# Tuning an antibody Fv against YqfC, substitution by substitution

The target is the sporulation protein YqfC from Laceyella, or possibly one domain of it. Its binding site is made mostly of strands, with charged and hydrophobic side chains close together.

Target sequence: MRKWASDFFDLPADVTQELPRVEMLGSSQCLVENIRDVERFEPQQLTLKLTQGRLSIRGQSLNIKTITPGMILIEGQIHSLSYEE

Starting antibody Fv: VH: DVQLQESGPSLVKPSQTLSLTCSVTGDLGSVDRVSWIRKFPGNRLEYMGYVSRSGETYYNPSLKSRISITRDTSKNQYYLDLNSVTTEDTATYYCANDGLDYWGQGTLVTVSA VL: DIVLTQSPATLSVTPGNSVSLSCRASQSIGNHLHWYQQKSHESPRLLIKAASIRSSGIPSRFSGSGSGTDFTLSINSVETEDFGMYFCQQANNLPRTFGGGTKLEIK

Here is the predicted structure of the unmutated complex.
Amino acid sequence: MRKWASDFFDLPADVTQELPRVEMLGSSQCLVENIRDVERFEPQQLTLKLTQGRLSIRGQSLNIKTITPGMILIEGQIHSLSYEE
Amino acid sequence: DVQLQESGPSLVKPSQTLSLTCSVTGDLGSVDRVSWIRKFPGNRLEYMGYVSRSGETYYNPSLKSRISITRDTSKNQYYLDLNSVTTEDTATYYCANDGLDYWGQGTLVTVSA
Amino acid sequence: DIVLTQSPATLSVTPGNSVSLSCRASQSIGNHLHWYQQKSHESPRLLIKAASIRSSGIPSRFSGSGSGTDFTLSINSVETEDFGMYFCQQANNLPRTFGGGTKLEIK
């Protein structure tokens, strides 16, 4: 499926592999791949630095459950996600 | 990369207002909140408050109504005003970005008669 | 306000040995704890964010662990450039608060 998307849009594989990928398990867990850094980490907001721009995750009782190179699993009450400059 | 630099007087008399400026350069789009932090003699750090890009503020209750943090978006400058200072306000004052990962070099302000 | 208690206040070490610095919070702060180094005449430098995430450019000999109320900064094979003050800082509640610091000095 993910490989299909890059083939469909005629994009190089390395470009699609650098894009952030967000996977939600309901509103309680959020897995984000291909992040560069964690810039803000507070119970009401995480801000993740991306290759281009930022991903802001807002909610309550937000915590980092797991972090590995380029990947972060966030848990808590997730209310919104937004792309920011 | 973001660069922050504090400026202002190094000596302030008791009962006067301490006024400092934080100038921000570099990747300005990445700066939302600018915070003020001070370090007292004896290595105690105190978070004073912030102002955000949208103008929202937070002030440490320990400073009550003595503190005001403002900004001028056209100049990319952020201002700290601390009213009615005493010798207990003698400290090194820092400004820092949102995550407190970029700090200015600090400026020592002495409050003395 | 959340009180962060750092221990020991001073830690003397011979370069090449390993050390651990403690930070305890007066209430649970999840993983919302950050570690800073401050050398003489310098501003604080962020070492570890979110209890265990090394900041960009920080050598791998620095690591952080813990959650809730008990947190540890570990420095494996201390180098001469590591001497200075170390502070923990919490961002779980406003105001953000700092620990009293641990001075790391040469033995």

The site covers Asp37 to Pro43, Leu46, Leu62 to Ile64, and Ile67. Target residues carry no prefix, while H: and L: mark the binder's heavy and light chains, each numbered sequentially. Every variant is made from, and compared with, the best design so far, called the template. All structures and binding effects here come from computation, not experiment.

## H:R33A

H:R33A is predicted to diminish binding. In CDR-H1, H:Arg33 forms a salt bridge with Glu42 and lies against the like-charged Arg40. The variant has no reliable pose, but losing the bridge and packing probably outweighs any relief from repulsion.

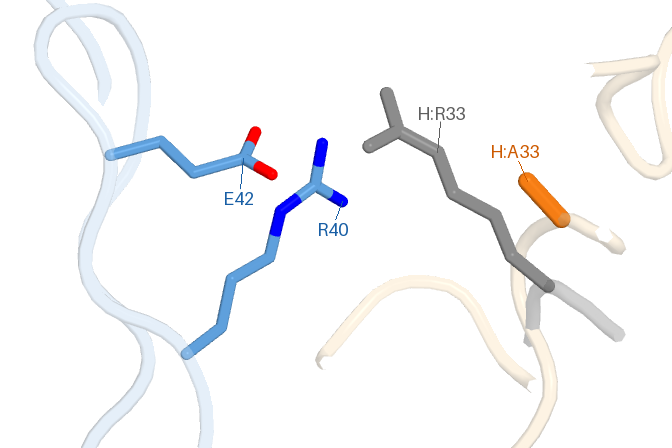
H:R33A near Arg40 and Glu42, with the old side chain gray, the new one orange and target residues blue. Each close-up shows one of several predicted models, with close polar atoms joined by dashes; some don't hold up in repeat predictions, and the text doesn't count them.

## H:R33E + L:N31L + L:R96Y

With H:R33E + L:N31L + L:R96Y, the modelled interface deteriorates. Both salt-bridge partners of Glu42 go: H:Arg33 and, in CDR-L3, L:Arg96. So does L:Asn31 of CDR-L1, which touches Phe41 and hydrogen-bonds to the Ile64 backbone. The new arrangement is uncertain, though a glutamate near Glu42 could be repelled.

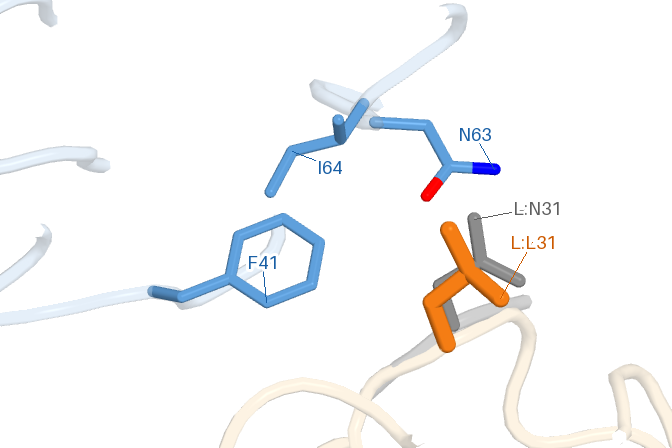
L:N31L beside Phe41, Asn63 and Ile64.

## L:N31L + L:R96Y

The predicted effect of L:N31L + L:R96Y is negative too, even with H:Arg33 kept. Leucine's side chain cannot hydrogen-bond, and tyrosine offers Glu42 no charge. Either could matter, and no dependable structure emerges to tell them apart.

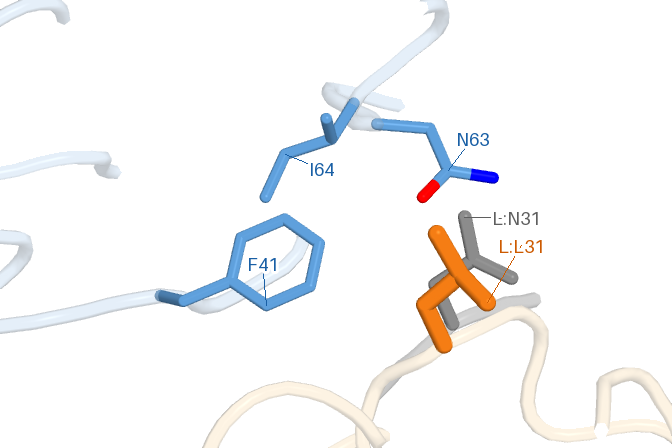
L:N31L in this variant, with Phe41, Asn63 and Ile64.

## L:N31D

L:N31D leaves predicted binding about the same. Aspartate, similar in shape to asparagine, keeps the Phe41 contact and the bond to the Ile64 backbone. An added contact with Asn63 brings no evident benefit, so the template stays.

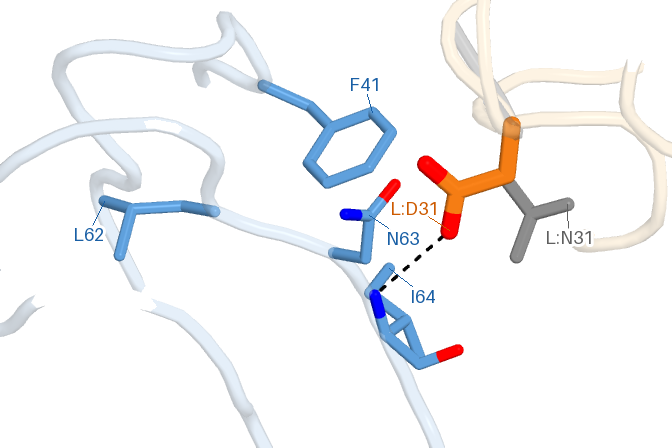
L:N31D among Phe41, Leu62, Asn63 and Ile64.

## H:R33S + H:D98E + L:R96S

The modelled interaction gets weaker with H:R33S + H:D98E + L:R96S. In CDR-H3, H:Asp98 pairs with Arg40, and glutamate preserves that charge. The serines leave Glu42 without its positive partners, a plausible cause, although the variant cannot be placed with confidence.

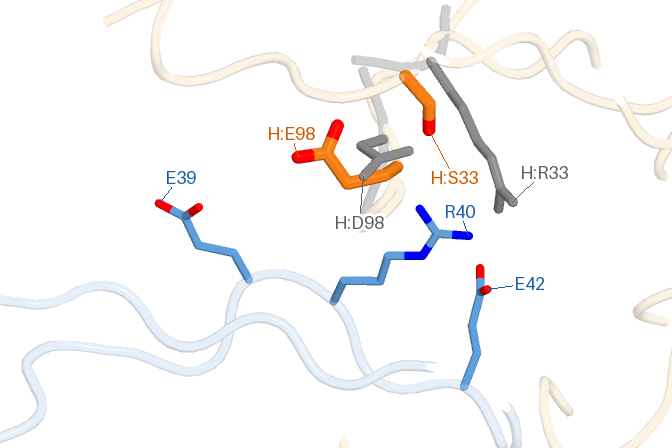
H:D98E and H:R33S with Glu39, Arg40 and Glu42.

## L:H32K

L:H32K alone is predicted to diminish binding. L:His32 of CDR-L1 rests against Phe41, Glu42 and Pro43 and hydrogen-bonds to the backbones of Phe41 and Leu62. Lysine's placement is unclear, but a flexible, charged chain seems a poor replacement for a flat ring here.

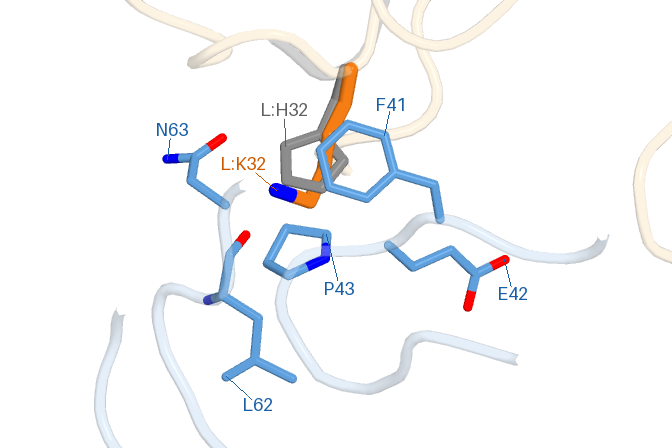
L:H32K laid onto the template's pose, with Phe41, Glu42, Pro43, Leu62 and Asn63.

## L:N92M

The predicted effect of L:N92M is roughly neutral, and it is not adopted. Asparagine and methionine both lean on Pro43 from CDR-L3, so the more hydrophobic side chain finds no new partner.

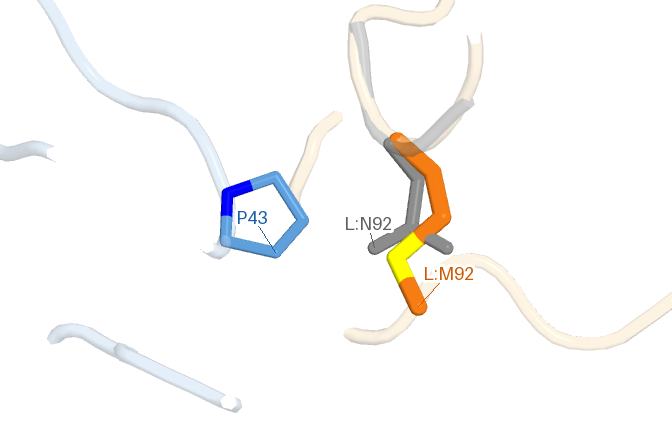
L:N92M next to Pro43.

## H:R33I + L:H34W

Under H:R33I + L:H34W, the modelled interface deteriorates and no clear pose remains. Isoleucine cannot form H:Arg33's bridge to Glu42. L:His34 of CDR-L1 only grazes Phe41, and a much larger tryptophan may crowd its surroundings.

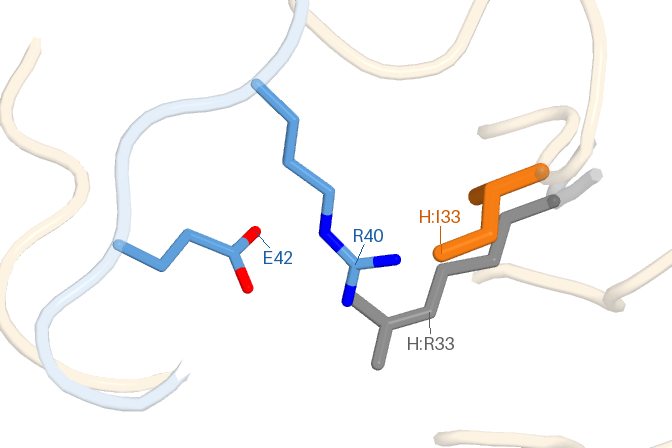
H:R33I facing Arg40 and Glu42.

## H:G29A + H:D98G + L:N92Y

Together, H:G29A + H:D98G + L:N92Y have a negative predicted effect. H:Gly29 of CDR-H1 hardly reaches Glu85, while L:Asn92 meets Pro43. The clearest chemical loss is H:Asp98's salt bridge to Arg40, but with three substitutions and an unsettled pose, the cause stays open.

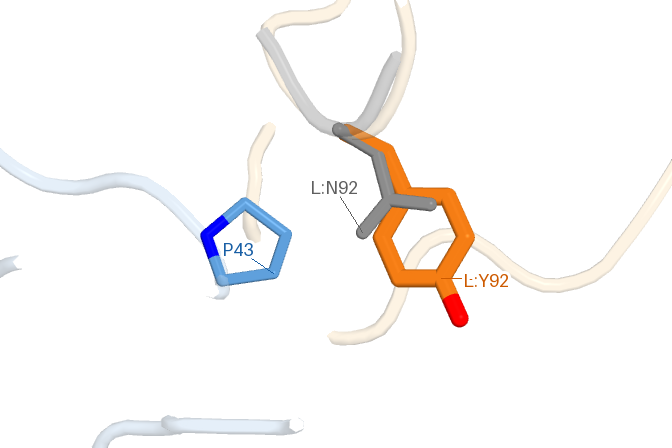
L:N92Y beside Pro43.

## H:D98G + L:G30D

H:D98G + L:G30D makes the modelled interaction weaker. Arg40 again loses a partner, and a charge replaces L:Gly30, a CDR-L1 residue just brushing Asn63. The geometry is uncertain, and adding or removing glycine could also alter either loop's shape.

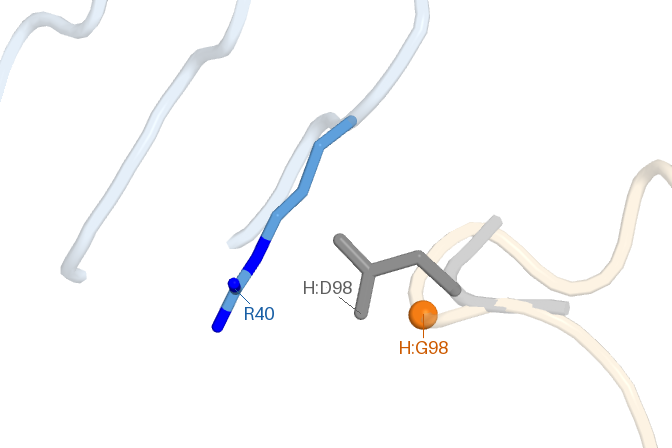
H:D98G near Arg40.

## H:D32S + L:N31S + L:A50S

The combination H:D32S + L:N31S + L:A50S is predicted to diminish binding. H:Asp32 of CDR-H1 supplies another salt bridge to Arg40, while L:Asn31 and, in CDR-L2, L:Ala50 touch Phe41. Lacking a trustworthy pose, we can only suspect the lost charge or a hydroxyl beside the hydrophobic ring.

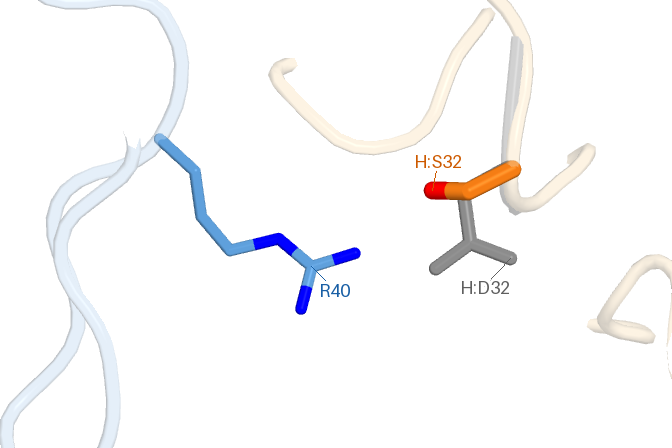
H:D32S laid onto the template's pose, with Arg40.

## H:G99Y + L:G30L + L:R96V

The modelled interface deteriorates with H:G99Y + L:G30L + L:R96V. H:Gly99 of CDR-H3 scarcely meets Glu39, and L:Gly30 is similarly marginal at Asn63. Whether the bulkier replacements fit is unresolved, but valine cannot keep L:Arg96's bridge to Glu42.

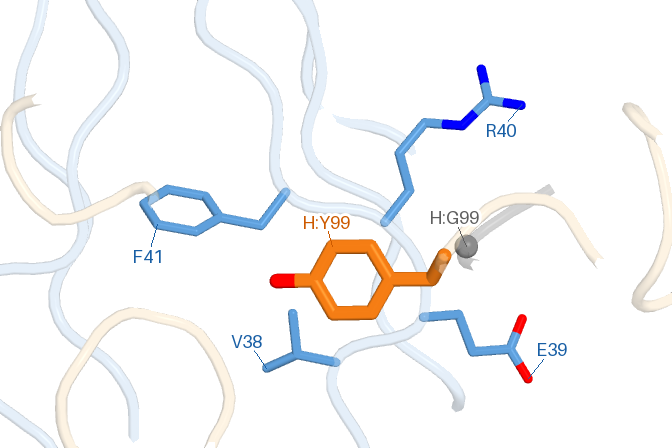
H:G99Y alongside Val38, Glu39, Arg40 and Phe41.

## L:N31S + L:I53M

L:N31S + L:I53M is predicted to boost binding, and this variant replaces the starting design as the template. L:Ser31 retains the Phe41 contact and the Ile64 backbone bond while adding hydrogen bonds to Asn63. In CDR-L2, L:Ile53 touches only Ile67, whereas the longer methionine also reaches Val38.

L:Asn92 loses its contact with Pro43. The added polar bonds, the wider hydrophobic coverage or both may more than compensate.

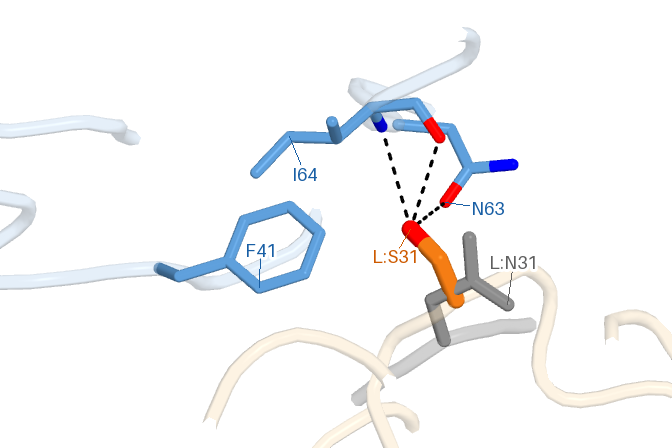
L:N31S with Phe41, Asn63 and Ile64.

## L:K49E + L:A91S

With L:K49E + L:A91S, the modelled interaction gets much weaker. The framework residue L:Lys49 forms a salt bridge with Asp37 and a hydrogen bond to the Val38 backbone, whereas L:Ala91 of CDR-L3 only skims Phe41 and Pro43. No convincing pose results, but the charge reversal is the likelier cause, since glutamate would repel Asp37.

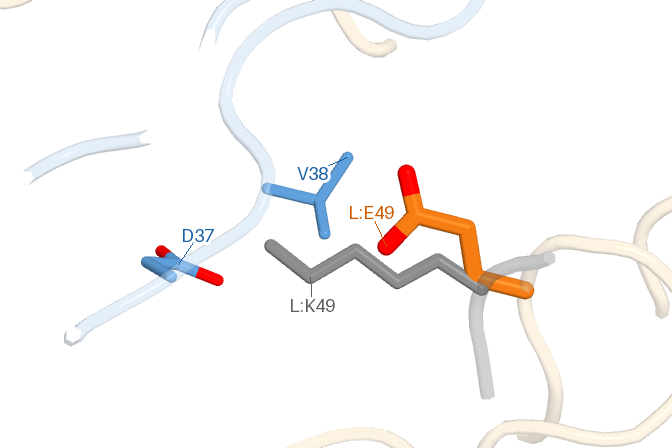
L:K49E opposite Asp37 and Val38.

## H:G99N + L:H32W + L:A50L

With H:G99N + L:H32W + L:A50L, the modelled interface improves greatly, and all three join the template. Where glycine offers almost no contact, H:Asn99 hydrogen-bonds to the backbones of Glu39 and Phe41 and sits against Phe41.

L:Trp32 keeps histidine's packing and its bond to the Leu62 backbone, giving up the Phe41 backbone bond but gaining packing against Leu62. L:Leu50 extends beyond alanine's contact with Phe41 to Val38, Ile64 and Ile67, a hydrophobic patch well suited to leucine.

Elsewhere, L:His34 and L:Lys49 now press against Phe41, while L:Ser31 no longer does. Arg40 loses its packing with H:Arg33 and its bridge to H:Asp98, so that bridge appears dispensable in this setting. Fuller burial of Phe41 and its neighbors may explain the gain, though no single substitution can be credited.

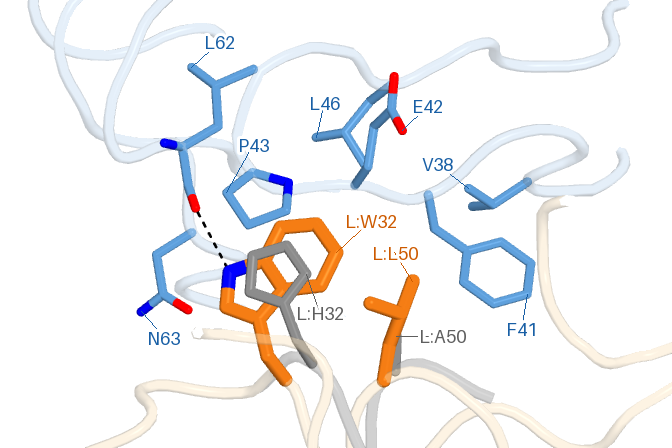
L:H32W and L:A50L with Val38, Phe41, Glu42, Pro43, Leu46, Leu62 and Asn63.

## L:A91N

The predicted effect of L:A91N is positive, and it is carried forward. Alanine makes only glancing contact with Pro43, whereas asparagine hydrogen-bonds to the Phe41 backbone, perhaps making up for the bond lost with L:His32. L:Trp32 also gains contacts with Leu46 and Asn63, so part of the benefit may be indirect.

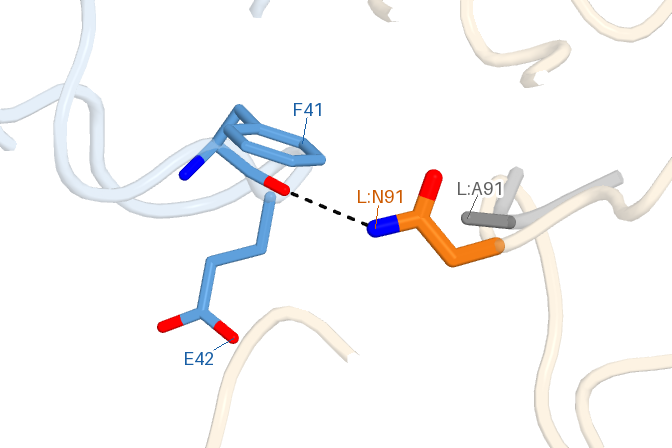
L:A91N beside Phe41 and Glu42.

## H:R33K + L:G30L

H:R33K + L:G30L leaves the modelled interaction about as strong as before, and the template is unchanged. Lysine preserves the Glu42 bridge, still near Arg40, which suggests that positive charge is what counts at this position. L:Leu30 settles against Asn63, but L:Trp32 loses that contact and H:Asp98 comes near the like-charged Glu42, so the effects may cancel.

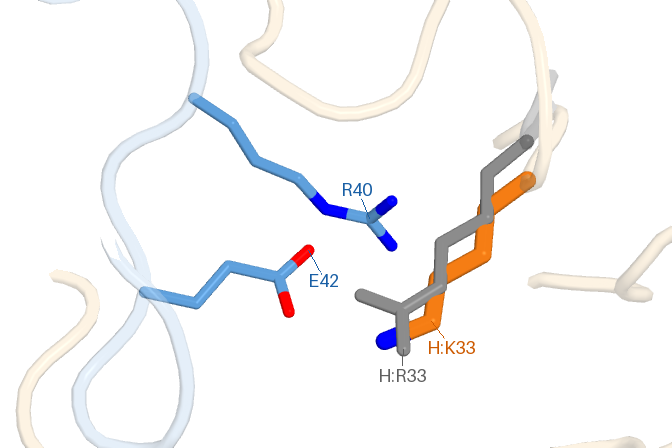
H:R33K with Arg40 and Glu42.

## H:D32N + L:H34K

H:D32N + L:H34K is predicted to diminish binding sharply. Neutralizing H:Asp32 removes Arg40's remaining salt bridge to the binder, and lysine puts a charge where L:His34 lies against Phe41. Both could be costly, but the structure is too uncertain to apportion blame.

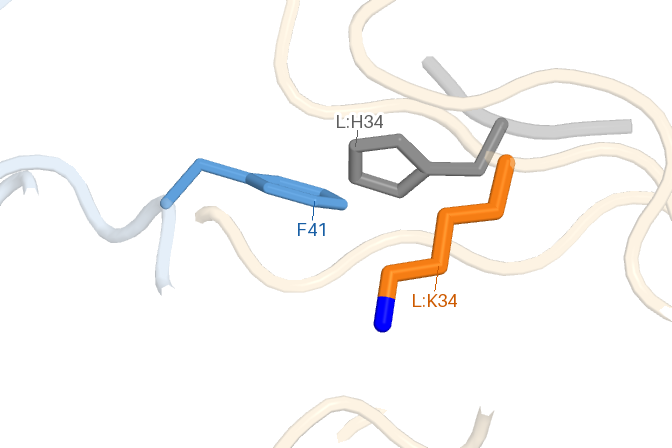
L:H34K next to Phe41.

## The final design

The best design carries H:G99N + L:N31S + L:H32W + L:A50L + L:I53M + L:A91N. Its interface is modelled with confidence, and it is predicted to bind far better than the start.

Final sequences: VH: DVQLQESGPSLVKPSQTLSLTCSVTGDLGSVDRVSWIRKFPGNRLEYMGYVSRSGETYYNPSLKSRISITRDTSKNQYYLDLNSVTTEDTATYYCANDNLDYWGQGTLVTVSA VL: DIVLTQSPATLSVTPGNSVSLSCRASQSIGSWLHWYQQKSHESPRLLIKLASMRSSGIPSRFSGSGSGTDFTLSINSVETEDFGMYFCQQNNNLPRTFGGGTKLEIK

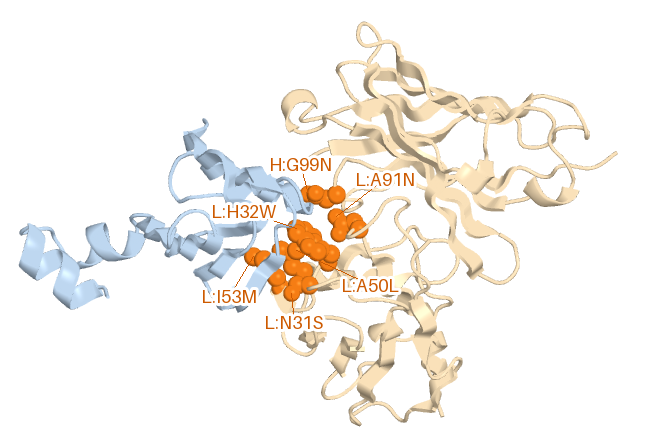
The final complex, with the target pale blue, the binder pale orange and side chains that differ from the start as orange spheres.

## What YqfC wants from a binder

The predictions favor enclosing Phe41 and its neighbors with rings and hydrophobic side chains: L:Trp32 toward Pro43, Leu46 and Leu62, L:His34 against Phe41, and L:Leu50 and L:Met53 over Val38 and Ile67. They also favor compact polar residues that bond to the target's backbone, namely H:Asn99, L:Asn91 and L:Ser31.

Around this core, the preferred charges are complementary: L:Lys49 for Asp37, H:Asp32 for Arg40, and H:Arg33 or a lysine for Glu42.

The predictions argue against removing or reversing these charges, and against lysine in place of L:Trp32 or L:His34. Replacing L:Arg96 also looks risky, although its bridge is not among the final contacts. Most of this evidence comes from combined substitutions, so the overall pattern is firmer than any one position's share in it.